# A nanobody against ribosomal protein bL17

An arginine stands out from a loop of bL17, a protein of the large subunit of the bacterial ribosome. That loop, nearby helices and a stretch at the end of the chain form the site for a 116-residue nanobody. Every structure and outcome here is a computed prediction, and none rests on a binding measurement.

Target sequence: MRHRKSGRKLGRTSSHRKALFSNMVASLVTYGRIETTEAKAKELRSIAERTINWGVGVSELLGKEPSQLSKEEQAKLVHARRMAQRVLKNEDALRLLFSEVAPKLAGRPGGYTRVLKTRNRRGDAAPMAFIELVTARAS

Starting nanobody: EVQLVESGGGQVETGGSLRLSCQASGSISSIKAMAWFRQRPGKEREFVATIFIKSGTTTYGSSVKGRFTISRDNAKSTVYLQMNSLKPEDTAVYYCYAPDRNSESWGQGTQVTVSS

Residues are numbered sequentially along each chain, without an antibody numbering scheme. All edits are to the binder, and each variant is compared with the template, meaning the best design so far.

## CDR2 and CDR3

The binder's Ser55, in CDR2, hydrogen-bonds to the target's Glu60. Does S55N render the binder less effective? Yes, it is predicted to be far less effective, and no reliable bound structure emerges. Asparagine can also donate a hydrogen bond, so the likely problem is geometry: its larger amide may not fit where the short hydroxyl does.

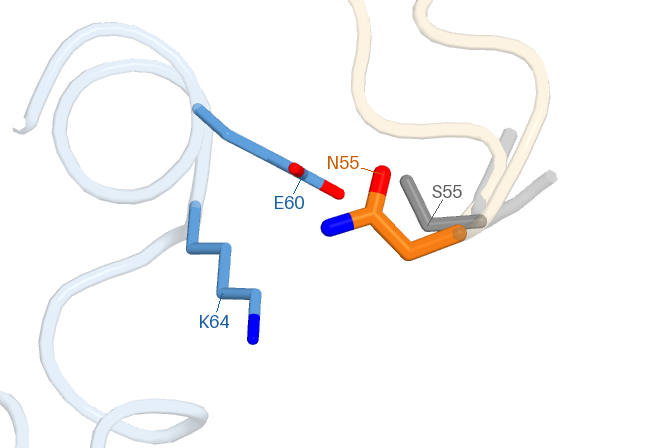
S55N laid onto the template's pose near the target's Glu60 and Lys64, with the old side chain gray, the new one orange and target residues blue. Each close-up shows one of several predicted models, with close polar atoms joined by dashes; the text follows the consensus of the predictions, so the two can differ.

The next variant combines T50D in CDR2 with P99G and D100Y in CDR3. Thr50 grazes the target's Pro103 and Ala106, Pro99 rests on its Gly107 and Arg108, and Asp100 brushes its Pro109. Is this variant worth pursuing? No, predicted binding is much worse, with no dependable pose. Glycine may loosen CDR3, or aspartate may bury a charge, but the edits cannot be judged separately.

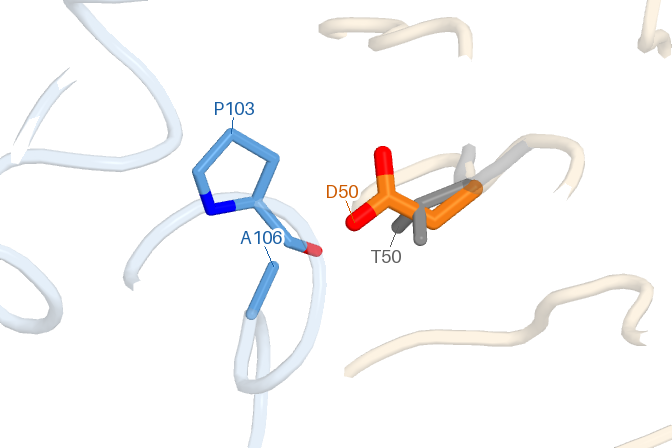
T50D laid onto the template's pose beside the target's Pro103 and Ala106.

P99T, R101S and E104P all alter CDR3, where Pro99 lies on the target's Gly107 and Arg108, Arg101 lies against its Pro109, and Glu104 forms a salt bridge with its Arg108. True or false: together they would boost affinity. False; predicted affinity falls sharply, and the binder cannot be placed with confidence. Disturbing several contacts to one loop, including a charge pair, plausibly explains this.

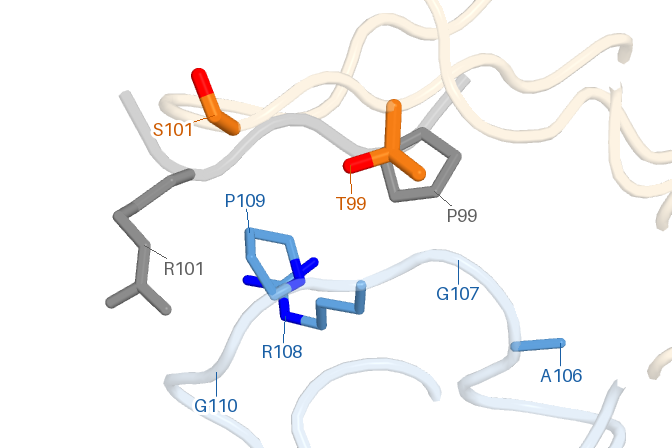
P99T and R101S laid onto the template's pose along the target's loop from Ala106 to Gly110.

## Around the target's helices

Thr57, in CDR2, sits against the target's Glu60 and Gly63. Does T57V weaken the binder? No, it is predicted to bind far better, and it becomes the template. Val57 keeps both contacts and also reaches the target's Lys64. Valine is nearly threonine's shape, with a methyl replacing the hydroxyl. Glycine leaves the helix surface open, so a nonpolar group can probably settle there without the cost of stripping water from a hydroxyl.

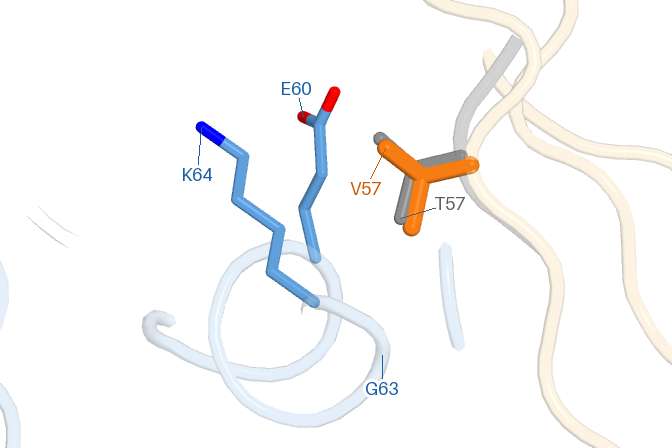
T57V beside the target's Glu60, Gly63 and Lys64.

Now take K32R, S55R and Y97A. Lys32, in CDR1, skims the target's Gly107, and Ser55 bonds to its Glu60. Tyr97, in CDR3, hydrogen-bonds to the target's Arg108 and leans on its Thr135. Is the combination worth pursuing? No, it is expected to bind much worse, and its placement is uncertain. Alanine can supply neither tyrosine's ring nor its hydroxyl, and arginine may crowd position 55. Either could account for the loss.

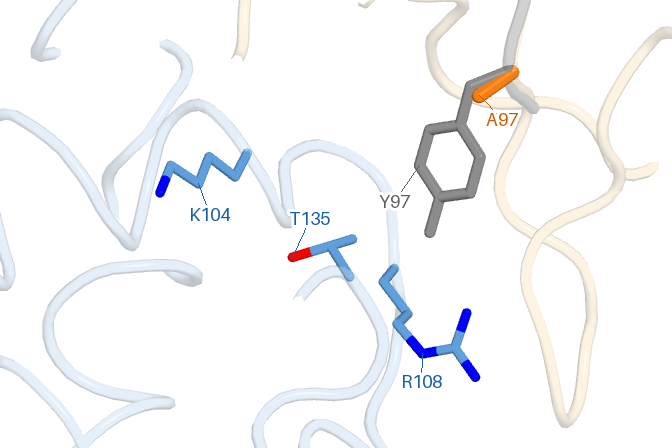
Y97A laid onto the template's pose near the target's Lys104, Arg108 and Thr135.

Phe52, in CDR2, spans the target's helical Ser59 and Glu60 and its loop residue Ala106. True or false: F52L would raise affinity. False; predicted affinity drops steeply, leaving no convincing complex. Leucine is also hydrophobic, which suggests that the breadth and flatness of the ring matter for bridging helix and loop.

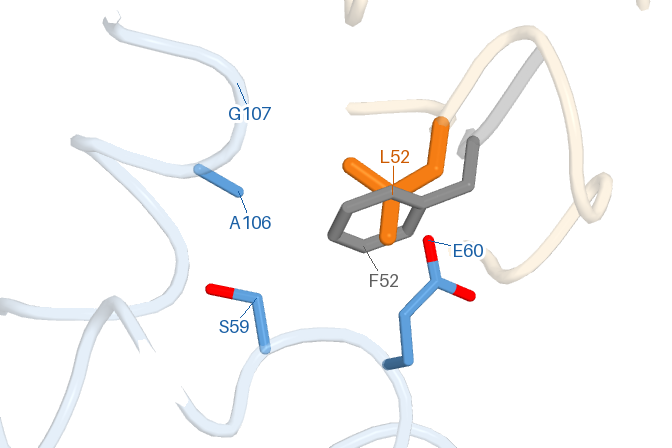
F52L with the target's Ser59, Glu60, Ala106 and Gly107.

Another variant carries A33L, T59S and P99N. The binder's Ala33, in CDR1, lightly touches the target's Ala106 and Gly107. Its Thr59, in CDR2, meets the target's Pro103, and its Pro99 covers the target's Gly107 and Arg108. Do these edits make it less effective? Yes, by a large predicted margin, and no trustworthy pose remains. Leucine may crowd the target loop while the other edits give up packing. Every variant replacing Pro99 has fared badly, though always with other edits present.

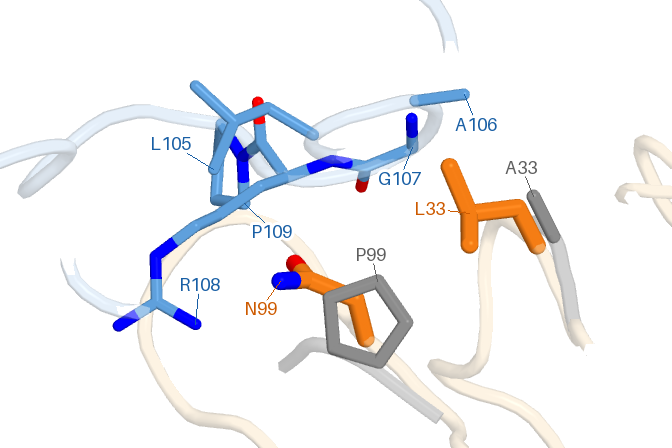
P99N and A33L laid onto the template's pose along the target's Leu105 to Pro109.

T59L changes only the binder's Thr59, whose partner is the target's Pro103. Is it worth pursuing? Yes, it is predicted to bind better and is carried forward. Leu59 retains that contact and adds the target's Ser59, Leu62 and Gly63. The longer nonpolar side chain appears to fill space between the two helices that threonine cannot reach.

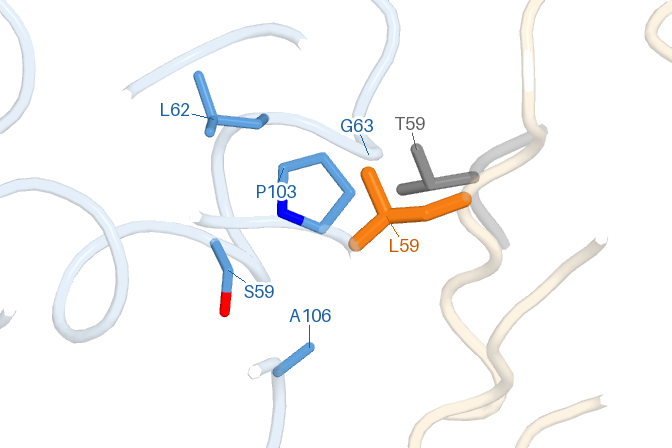
T59L among the target's Ser59, Leu62, Gly63, Pro103 and Ala106.

F52G removes the side chain that lies across the target's Ser59, Glu60 and Ala106. True or false: affinity would rise. False; computed affinity is far lower, with no credible bound arrangement. Glycine presumably leaves a gap and makes CDR2 more flexible. Together with the leucine result, this points to a need for the ring.

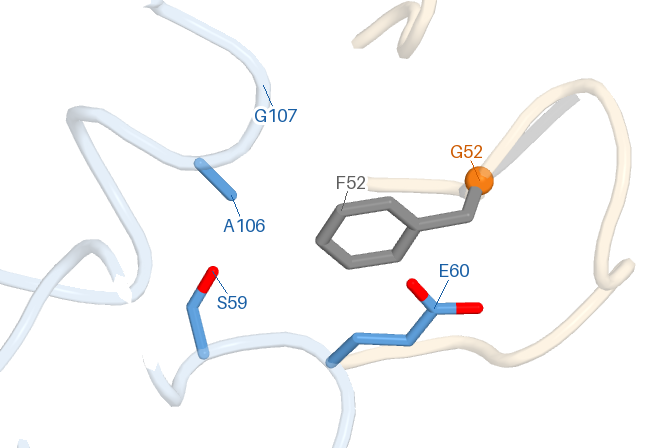
F52G with the target's Ser59, Glu60, Ala106 and Gly107.

The binder's Leu59 nestles among the target's Ser59, Leu62, Gly63 and Pro103. Does L59S render it less effective? Yes, predicted binding is worse, so leucine stays. Serine only brushes the target's Gly63 and Pro103, and renewed packing of the binder's Tyr97 on the target's Thr135 does not compensate. Leucine outperforms both serine and threonine, probably because it covers more nonpolar surface.

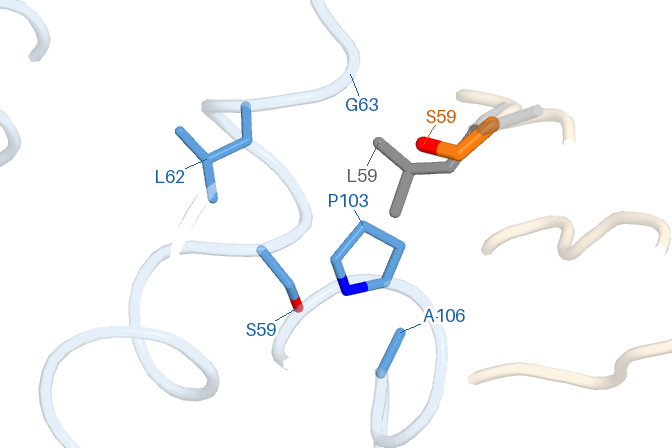
L59S among the target's Ser59, Leu62, Gly63, Pro103 and Ala106.

## CDR2 and its neighbouring loops

S30G, T50N and S103T change one residue in each CDR. The binder's Ser30 has no lasting target contact, its Thr50 grazes the target's Pro103 and Ala106, and its Ser103 just reaches the target's Arg108. Is this variant worth pursuing? Yes, it is predicted to bind better, and all three edits enter the template.

Asn50 hydrogen-bonds to the backbone of the target's Pro103 and Ala106, and the binder's Tyr97 again packs on the target's Thr135. Gly30 and Thr103 make no steady contact. A neutral amide can donate to backbone carbonyls, which the aspartate tried earlier normally cannot. That makes T50N a plausible source of the gain, although no variant isolates it.

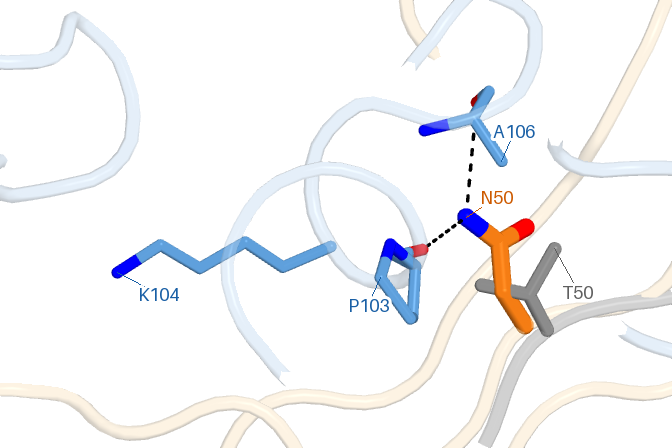
T50N beside the target's Pro103, Lys104 and Ala106.

Thr58, in CDR2, makes only glancing contact with the target's Gly63. True or false: T58A would boost affinity. False; predicted affinity stays about level, and the template is unchanged. Alanine keeps the same faint contact, suggesting that this side chain contributes little. Elsewhere, the binder's Lys32 packs on the target's Gly107 and its Glu104 pairs with the target's Arg114, without evident benefit.

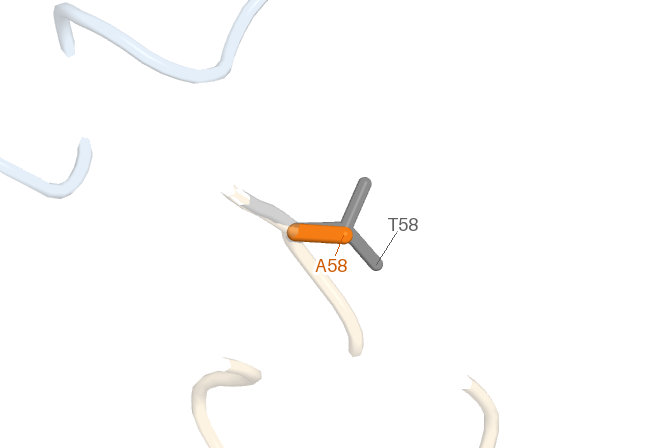
T58A, with no target residue close enough to be drawn.

Next, T58A is joined by I53L in CDR2 and N102Y in CDR3. Thr58 skims the target's Gly63, while Ile53 and Asn102 have no steady partners. Is the binder less effective with these edits? No, it is predicted to be about equally effective, and they are not adopted. Leu53 and Tyr102 find no partners either, which probably explains the indifference, and Ala58 still skims the target's Gly63. The salt bridge to the target's Arg114 appears again.

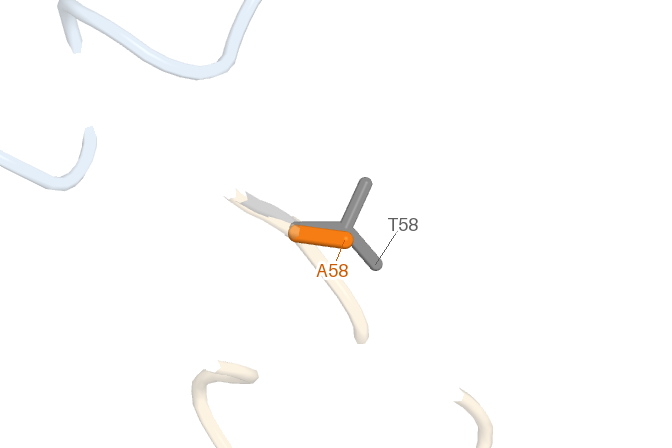
T58A in the combined variant, with no target residue near enough to be shown.

N102Y alone replaces a CDR3 asparagine that has no steady hold on the target. Is it worth pursuing? Not for binding, which is predicted to be essentially unchanged, so Asn102 stays. The ring makes no lasting contact, though the added contacts with the target's Gly107 and Arg114 recur. A larger side chain seems to offer little when it has nothing to lie against.

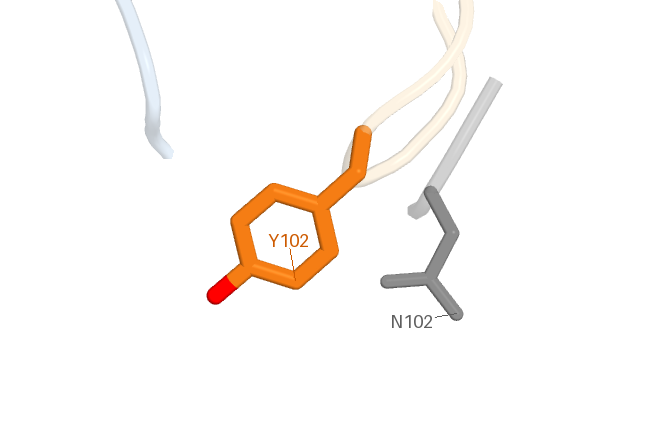
N102Y, with no target residue close enough to be drawn.

F52K, S55D and L59Y all change CDR2. Phe52 covers the target's Ser59, Glu60 and Ala106, Ser55 bonds to its Glu60, and Leu59 fits among its Ser59, Leu62, Gly63 and Pro103. True or false: these edits would increase affinity. False; predicted affinity falls a long way, and no reliable pose is found. Lysine lacks the ring, aspartate may repel the target's Glu60, and tyrosine may be too bulky, but their individual effects are unresolved.

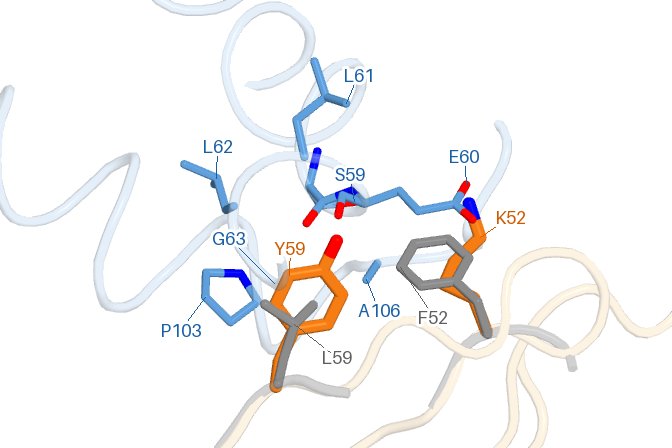
L59Y and F52K laid onto the template's pose near the target's Ser59 to Gly63, Pro103 and Ala106.

## What the site asks of a binder

The best design carries S30G, T50N, T57V, T59L and S103T. It is predicted to bind far better than the starting nanobody, with a confidently modelled interface.

Final sequence: EVQLVESGGGQVETGGSLRLSCQASGSISGIKAMAWFRQRPGKEREFVANIFIKSGVTLYGSSVKGRFTISRDNAKSTVYLQMNSLKPEDTAVYYCYAPDRNTESWGQGTQVTVSS

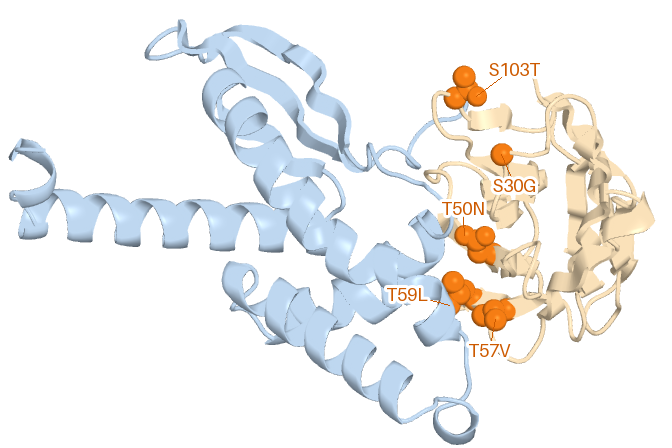
The final complex, with the target pale blue, the binder pale orange and the side chains that differ from the start as orange spheres.

At the target's helices, the predictions favor close nonpolar packing from CDR2: valine at binder position 57, leucine at 59 and the phenylalanine ring at 52. They also favor the small hydroxyl of Ser55 opposite the target's Glu60. These preferences have single edits behind them. Asn50, bonded to the target's backbone, is supported only as part of a combination.

At the target's loop, the predictions favor keeping the binder's Tyr97, Pro99 and Glu104 around the target's Arg108, and its Arg101 on the target's Pro109, though none was edited alone. The framework's Phe37, Arg45 and Phe47 were never varied. They contact, respectively, the target's Thr135, its Ala138, and its Pro103 and Lys104.

The predictions argue against removing the ring at binder position 52, enlarging Ser55, putting small polar residues at 57 or 59, or replacing several CDR3 contacts at once. The edits tried at 53, 58 and 102 make little predicted difference.